Let me start with a tryptophan. It sits in a helix on the surface of the target, a broad aromatic face with greasy neighbours and a lysine close by, and much of this talk happens around it. The target is a CTA2 subfamily 1 protein from Sebaldella, and the stretch used here may be only one domain of it. The binder is a nanobody, which meets its target mainly through three loops, CDR1, CDR2 and CDR3. Nothing you will hear was measured at the bench: the structures and the effects on binding are all computed.

The target sequence was this: MLENIKSKKITGKKIRTNNNKIDEIISLWKEVPTLGLSGDIYAVYYNYESDFNGDFDFLIGSENSALKDFADIKEGKYMIWTADSQDAVGSAWQKIWNTELDRAYESDFEVYSQDGSIKIFIGIK
The nanobody we started from was this: QVKLEESGGGSVQAGGSLRLSCAASGHTSPLSIIGWFRQVPGKEREGVARILKFVDDPWYADSVRDRFTISQDNAKNTVYLQMNSLKLEDTAIYYCTLDRRVTSWEPSPDAVWGQGTQVTVSS

This is the structural model for those sequences.
């Protein structure tokens, strides 16, 4: 589903990583209960070196945390996938990588809402 | 709504083993903390073991570390508590919990609780 999204600042903890270093991404997720986040949880992919094959910054955070690292979700058009389970998140990313999308590679993000819903937002040109 | 159903409780002699199960039904988030609390009547509930489901990362209370193991089967949406080397002080009602608010290991006001299953350890 295609939507226009307003810009948003997310504060949290950031790492520099890539899609071949899944252990680093998992390690950051393990820290979530200790980060002092509140409300919806955001996982943001930004500052891409190139495309999904290159390095990027990865941040897990919330809209109002006291943490110092931040990610700016860019205003623009996003393609949205909804996931109802953990397996669906992985499946959605597989579909995204195998779909010919005109990706902007500015900011992409996942929102883990307090009601249990999960959405994946992919920026497009 | 998420519903939790515990099973596997019962009576066992000290030194024995039991395996508790917690089956979740309804919409569950992969970013959830699910686990076990226990309560002796007249005392406050205490945490036993919990797991951050998304990354399969367990936590254990000191009193049960190395004796109890929490695990999950995502295909069955079920969490297990293997309880080994049981002691008299492990006698309690064991409650399964699920919390979509993963911002603390402490349960939120919105956490879902099962009905409880009795574990009785005798000498």

Both chains are numbered straight through from their first residue, so these are not the usual antibody numbers. The tryptophan is target Trp29. In the starting model, binder Leu31 from CDR1 and Phe54 from CDR2 lay against it. Nearby, binder Val55 met target Ile26 and Lys30, and binder Ile33, Leu52 and Trp105 gathered around target Pro33. That design was our first reference.

Trial 1 made three mutations: isoleucine in place of Thr28 in CDR1, phenylalanine in place of Leu52 in CDR2, and serine in place of Thr103 in CDR3. Thr28 had only grazed target Asp84, Leu52 had touched Pro33, and Thr103 had touched Leu37. The triple variant was predicted to be a far stronger binder than the reference, and it became the new one. Phe52 now reached target Trp29 and Val32 as well as Pro33, and Ser103 added Gly36 to Leu37, while Ile28 had no lasting contact. A larger aromatic side chain probably suited this greasy patch, though the three mutations can't be separated.

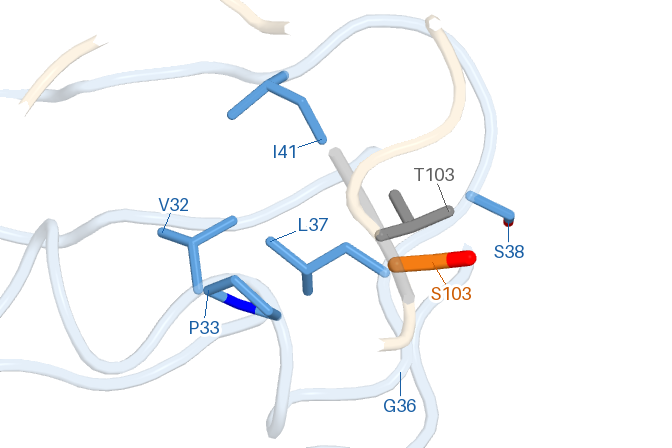
Close-up of serine in place of binder Thr103, near target Val32, Pro33, Gly36 and Leu37, with the old side chain in gray, the new one in orange and the target's residues in blue. Throughout, dashed lines are the polar contacts of just the one model drawn; the text goes by what most predictions agree on, which may be fewer bonds.

Trial 2 put isoleucine in place of Phe54 and asparagine in place of Asp57, both in CDR2, and tyrosine in place of Trp105 in CDR3. Phe54 had touched target Trp29, Gln86 and Tyr112, with a backbone hydrogen bond to Gln86; Asp57 had sat against Lys30, and Trp105 against Pro33. With all three in place, the binder plausibly bound the target much worse, by prediction, and the reference stayed. The new side chains kept their neighbours, but the backbone hydrogen bond was gone and Phe52 lost Trp29. Isoleucine also lacks the flat ring of phenylalanine, which may have mattered beside two aromatic residues.

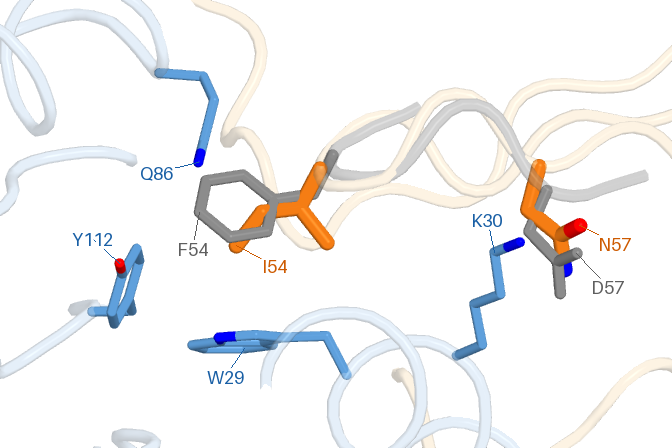
Close-up of isoleucine in place of binder Phe54 and asparagine in place of Asp57, near target Trp29, Lys30, Gln86 and Tyr112.

Trial 3 was a single mutation, asparagine in place of Phe52, the CDR2 residue that touched target Trp29, Val32 and Pro33. For this variant, the predicted strength of binding shrank greatly, and the reference stood. Asn52 only brushed Trp29 and Pro33. A small polar side chain was likely a poor substitute for an aromatic one here, and with nothing else changed, the loss belongs to this position.

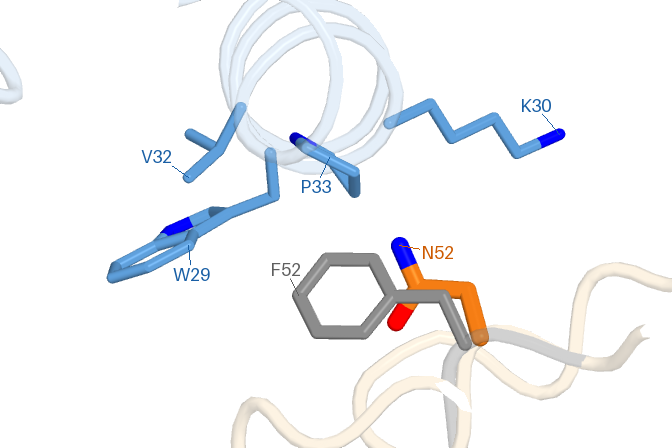
Close-up of asparagine in place of binder Phe52, near target Trp29, Lys30, Val32 and Pro33.

Trial 4 combined threonine in place of Ile33 in CDR1, methionine in place of Phe54 in CDR2, and threonine in place of Ser104 in CDR3. Ile33 had rested on target Pro33, Phe54 had its usual three neighbours and its backbone hydrogen bond, and Ser104 had shared a backbone-to-backbone hydrogen bond with Pro33. With these mutations, the overall complex seemed more loosely bound in the prediction, and the reference was kept. Met54 held everything Phe54 had held. Thr33 and Thr104, however, made only faint contact with Pro33, and the Ser104 hydrogen bond was lost. Weaker contact around that proline is a plausible reason.

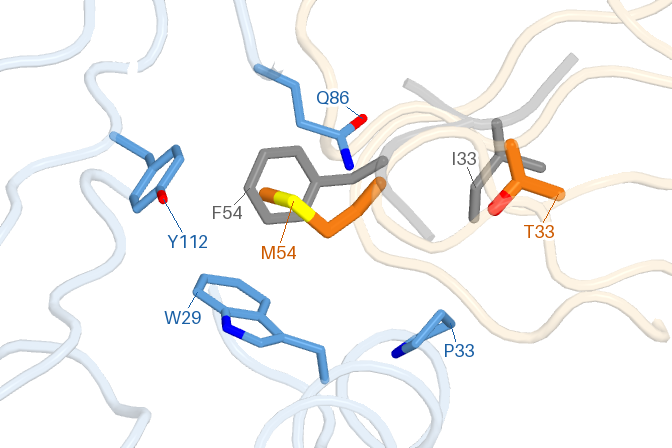
Close-up of methionine in place of binder Phe54 and threonine in place of Ile33, near target Trp29, Pro33, Gln86 and Tyr112.

Trial 5 placed tryptophan in place of Phe52 in CDR2, with isoleucine in place of Arg100 and alanine in place of Ser104 in CDR3. Phe52 had covered target Trp29, Val32 and Pro33, Arg100 had just reached Gln114, and Ser104 had its backbone hydrogen bond to Pro33. Together, these mutations were predicted to weaken binding to the target severely, so the reference did not move. The model gave no trustworthy placement for the variant, so there were no new contacts to read and no way to divide the blame.

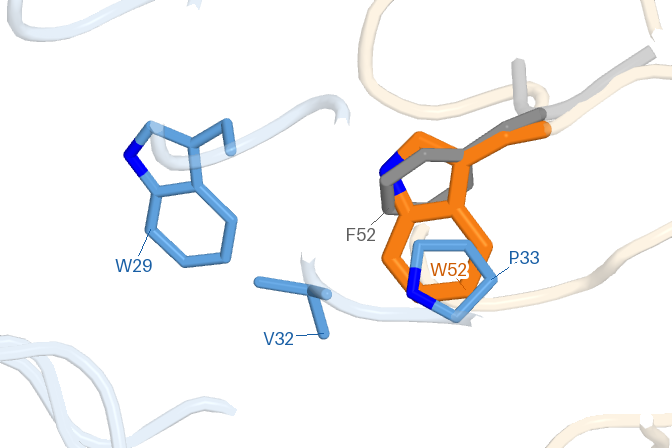
Close-up of tryptophan in place of binder Phe52, near target Trp29, Val32 and Pro33.

Trial 6 brought methionine in place of Ile34 in CDR1, and serine in place of Asp56 and alanine in place of Asp57 in CDR2. Only Asp57 had touched the target, at Lys30. This variant was predicted to be a stronger binder than the reference, and it took over that role. Ala57 still lay against Lys30, and binder Val102 gained contact with target Val32, while Pro30 let go of Ser85. Giving up an acidic residue beside a lysine would normally sound costly, and the contacts don't really explain the gain.

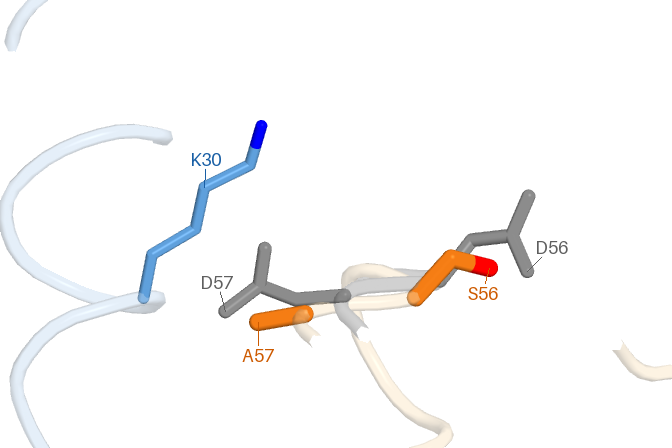
Close-up of alanine in place of binder Asp57 and serine in place of Asp56, near target Lys30.

Trial 7 set leucine in place of Pro30 in CDR1, and tyrosine in place of Phe54 and glutamate in place of Val55 in CDR2. Pro30 had touched target Ile118, Phe54 had touched Trp29, Gln86 and Tyr112, and Val55 had touched Ile26, Trp29 and Lys30. With this trio, the binder was predicted to bind the target far worse, and the reference remained. No reliable placement emerged. A charged glutamate may have sat badly beside Ile26 and Trp29, but that is only a guess among three mutations.

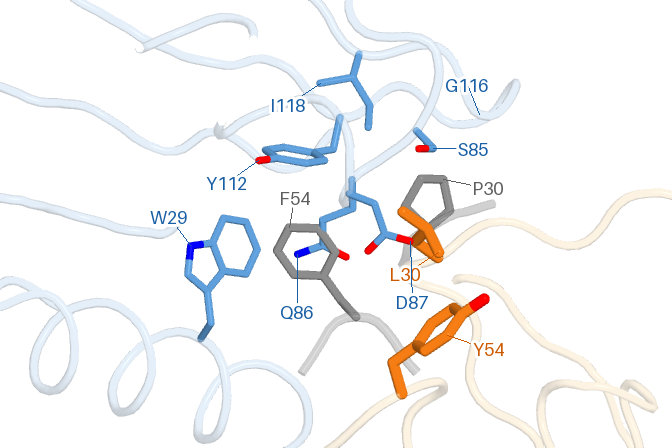
Close-up of leucine in place of binder Pro30 and tyrosine in place of Phe54, near target Trp29, Gln86, Tyr112 and Ile118.

Trial 8 changed Val55 alone, to isoleucine, at the spot touching target Ile26, Trp29 and Lys30. The predicted strength of binding shrank greatly for this variant, and the reference held. Ile55 kept Trp29 and Lys30 but lost Ile26. The two side chains are equally greasy, so the slightly larger size is the likelier problem.

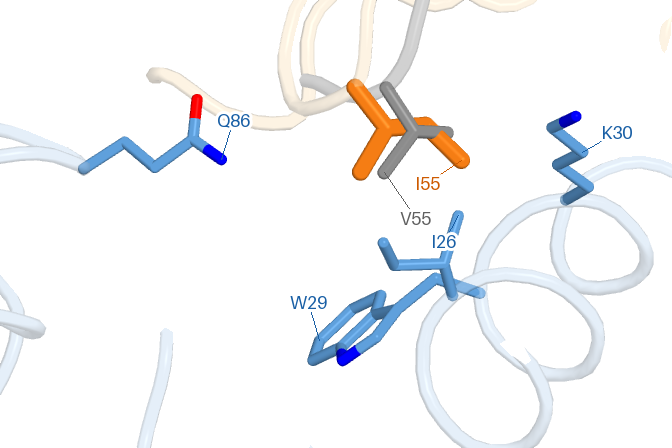
Close-up of isoleucine in place of binder Val55, near target Ile26, Trp29, Lys30 and Gln86.

Trial 9 was serine in place of Leu31, the CDR1 residue touching target Trp29, Ile41 and Tyr112. With it, the complex seemed far more loosely bound in the prediction, and we kept the reference. Ser31 touched only Tyr112. It is probably too small and too polar to replace leucine between those neighbours.

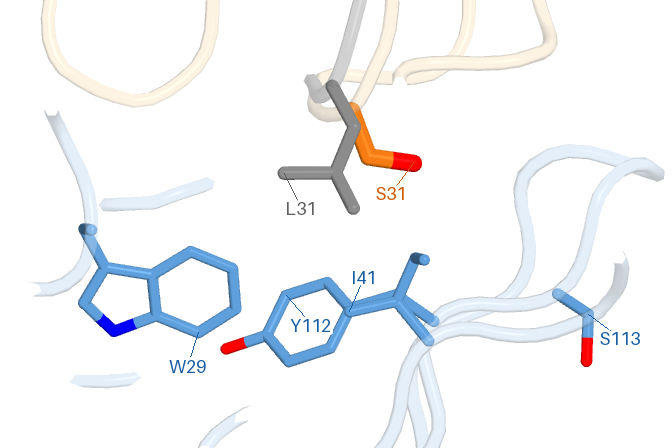
Close-up of serine in place of binder Leu31, near target Trp29, Ile41, Tyr112 and Ser113.

Trial 10 joined tryptophan in place of Phe52 in CDR2 with serine in place of Arg101 and phenylalanine in place of Val102 in CDR3. Phe52 had touched target Trp29 and Pro33, Arg101 had grazed Gln114, and Val102 had touched Val32 and Pro33. The combination was predicted to weaken binding drastically, and the reference stayed. Again the model offered no dependable placement, so the cause stays open.

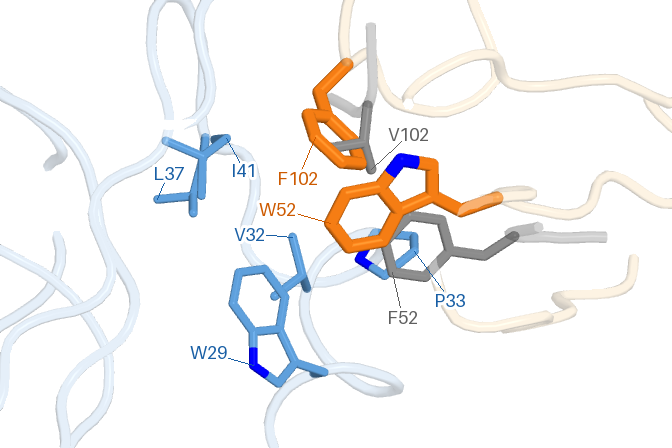
Close-up of phenylalanine in place of binder Val102 and tryptophan in place of Phe52, near target Trp29, Val32, Pro33 and Ile41.

Trial 11 used valine in place of Pro30 in CDR1, tryptophan in place of Phe52 in CDR2, and threonine in place of Ser103 in CDR3. Pro30 had touched target Ile118, Phe52 had touched Trp29 and Pro33, and Ser103 had lightly met Pro33, Gly36 and Leu37. This variant was predicted to be a much weaker binder than the reference, which stood. Trp52 did land on Trp29, Val32 and Pro33, but binder Leu31 lost Trp29 and Ile41. The bulkier ring may have disturbed its neighbour, though two other mutations were present.

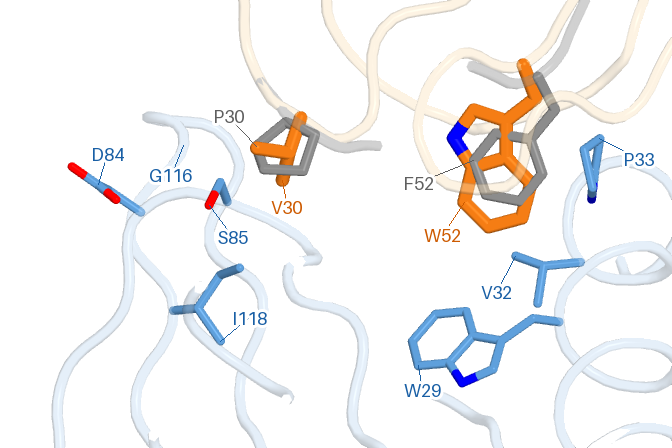
Close-up of tryptophan in place of binder Phe52 and valine in place of Pro30, near target Trp29, Val32, Pro33 and Ile118.

Trial 12 returned to Val55, still against target Ile26, Trp29 and Lys30, and put asparagine there alone. With it in place, the binder plausibly bound far worse, on prediction, and the reference was unchanged. No placement could be trusted. Asparagine's polarity is a reasonable suspect next to Ile26 and Trp29.

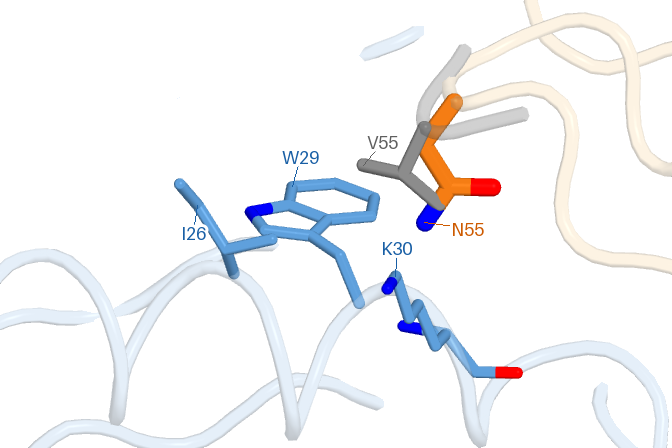
Close-up of asparagine in place of binder Val55, near target Ile26, Trp29 and Lys30.

Trial 13 made methionine in place of Leu31 and phenylalanine in place of Ile33, both in CDR1, and lysine in place of Phe52 in CDR2. Leu31 had touched target Trp29, Ile41 and Tyr112, Ile33 had touched Pro33, and Phe52 had touched Trp29 and Pro33. For the triple variant, predicted binding strength fell sharply, and the reference stayed. There was no firm placement to interpret. A charged lysine in place of an aromatic ring was probably unhelpful, but its share can't be isolated.

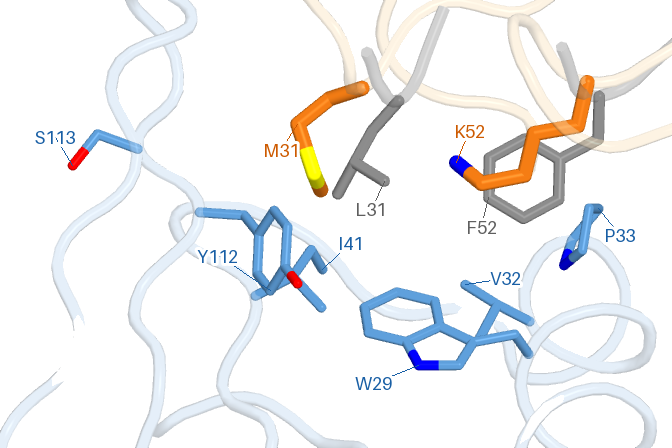
Close-up of methionine in place of binder Leu31 and lysine in place of Phe52, laid onto the earlier design's pose, near target Trp29, Pro33, Ile41 and Tyr112.

Trial 14 was methionine in place of Trp105, the CDR3 residue resting on target Pro33. With this mutation, the complex seemed more loosely bound, as modelled, and the reference was retained. Met105 made only slight contact with Pro33. The loss of a broad aromatic surface against proline is the likely reason.

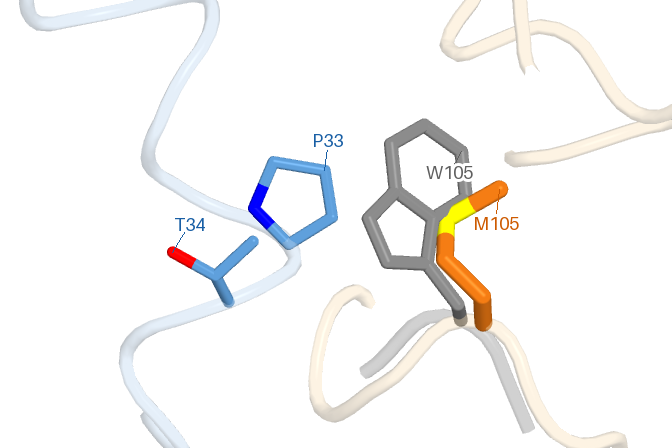
Close-up of methionine in place of binder Trp105, near target Pro33 and Thr34.

Trial 15 tried phenylalanine in place of Val55, alone, where valine had touched target Ile26, Trp29 and Lys30. The mutation was predicted to weaken binding to the target severely, so the reference stood. The variant's placement was too uncertain to read. Phenylalanine is greasy too, so size is again the simplest suspicion.

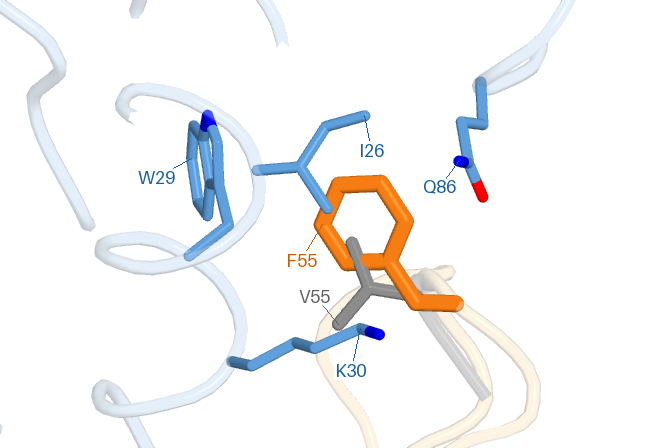
Close-up of phenylalanine in place of binder Val55, near target Ile26, Trp29, Lys30 and Gln86.

Trial 16 put arginine in place of Leu31 in CDR1, and tyrosine in place of Phe52 and lysine in place of Phe54 in CDR2. Leu31 had touched target Trp29, Ile41 and Tyr112, Phe52 had touched Trp29 and Pro33, and Phe54 had touched Trp29, Gln86 and Tyr112. The variant was predicted to be a far weaker binder than the reference, which remained. Yet the new contacts looked rich: Arg31 hydrogen-bonded to the backbone of Gly39 and Tyr112, Lys54 to Gln86 and Tyr112, and Tyr52 touched Trp29, Val32 and Pro33. What disappeared was Leu31's hold on Trp29 and Ile41. Two added charges in a greasy site may have cost more than the hydrogen bonds returned.

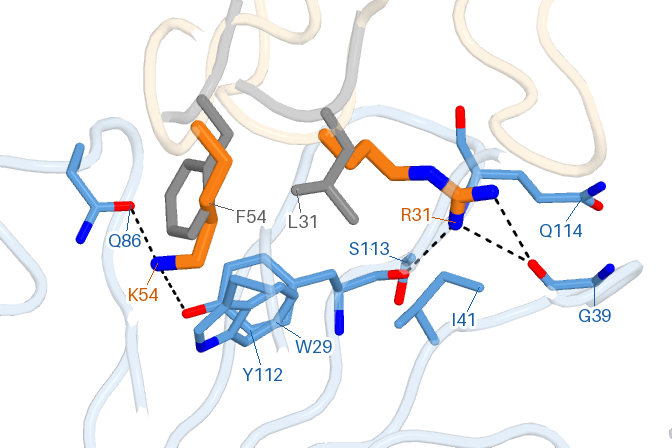
Close-up of arginine in place of binder Leu31 and lysine in place of Phe54, near target Trp29, Gly39, Gln86 and Tyr112.

Trial 17 was threonine in place of Ser29 in CDR1, where serine had only skimmed target Gly116. With threonine there, the binder plausibly bound the target better, by prediction, and this variant became the reference. Thr29 now rested properly against Gly116. Its extra methyl group probably supplied the added contact.

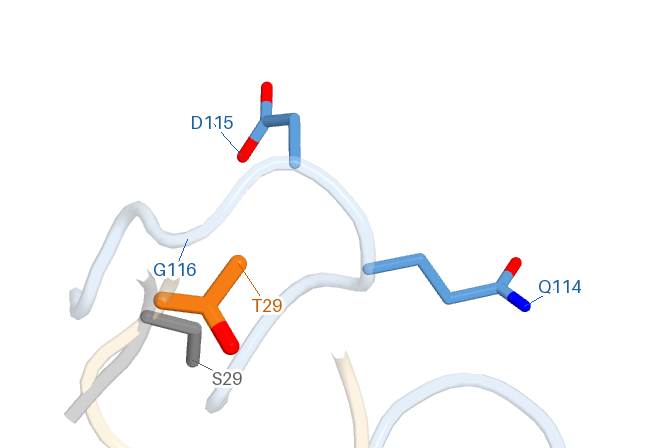
Close-up of threonine in place of binder Ser29, near target Gln114, Asp115 and Gly116.

Trial 18 combined asparagine in place of His27 and arginine in place of Pro30, both in CDR1, with phenylalanine in place of Val102 in CDR3. The His27 side chain had hydrogen-bonded to the backbone of target Asp115, Pro30 had touched Gly116 and Ile118, and Val102 had touched Val32 and Pro33. For this variant, the predicted strength of binding shrank, and the reference was kept. Arg30 gained a salt bridge to Asp87, and Phe102 met Val32 and Ile41. But Asn27 held nothing, Thr29 lost Gly116, and Leu31 lost Trp29 and Ile41. The new charge pair apparently didn't make up for those losses.

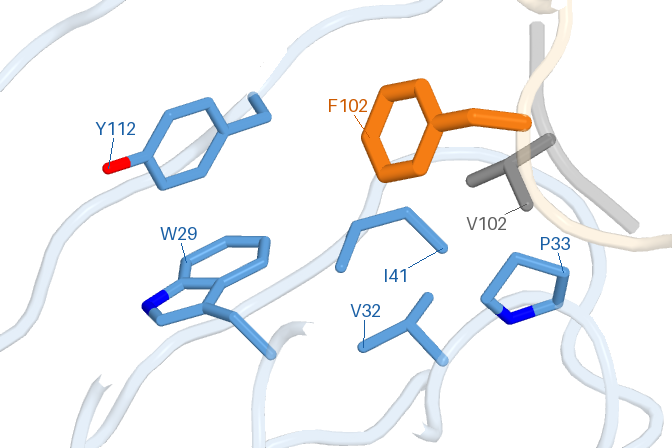
Close-up of phenylalanine in place of binder Val102, near target Val32, Pro33, Ile41 and Tyr112.

So the best design overall was the one from trial 17, predicted to bind far better than the start. It carried Ile28, Thr29, Met34, Phe52, Ser56, Ala57 and Ser103.

The final nanobody sequence was this: QVKLEESGGGSVQAGGSLRLSCAASGHITPLSIMGWFRQVPGKEREGVARIFKFVSAPWYADSVRDRFTISQDNAKNTVYLQMNSLKLEDTAIYYCTLDRRVSSWEPSPDAVWGQGTQVTVSS

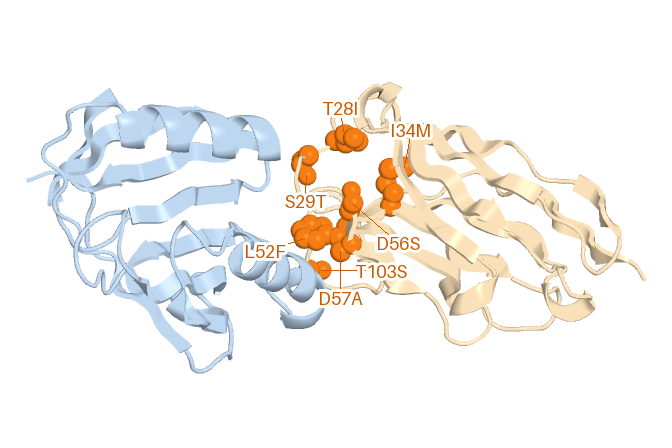
The whole final complex, with the target in pale blue, the binder in pale orange, and the side chains that differ from the start as orange spheres.

What did this target want, as far as predictions can say? Around target Trp29, they favored a snug, greasy surface. Binder position 55 was the strictest: valine was favored, while isoleucine, phenylalanine and asparagine each failed alone, so both extra bulk and polarity are best avoided. Position 31 favored leucine, and serine alone was costly. Position 52 favored phenylalanine; asparagine alone was poor, and tryptophan, tyrosine and lysine appeared only in losing combinations. Phenylalanine also looked the safest choice at 54, though its replacements were never tested alone.

Around target Pro33, the predictions favored keeping Trp105, since methionine alone weakened binding. Ile33 and Val102 belong there too, on less certain evidence. At the edge near target Gly116, threonine at 29 was favored over serine, and His27 and Pro30 seemed worth keeping, though they were only changed alongside other residues. Beside Lys30, alanine at 57 was tolerated within a winning set, so an acidic residue there did not appear essential. Above all, the predictions advise against trading greasy contact with Trp29 for new charges or hydrogen bonds, however attractive those look on their own.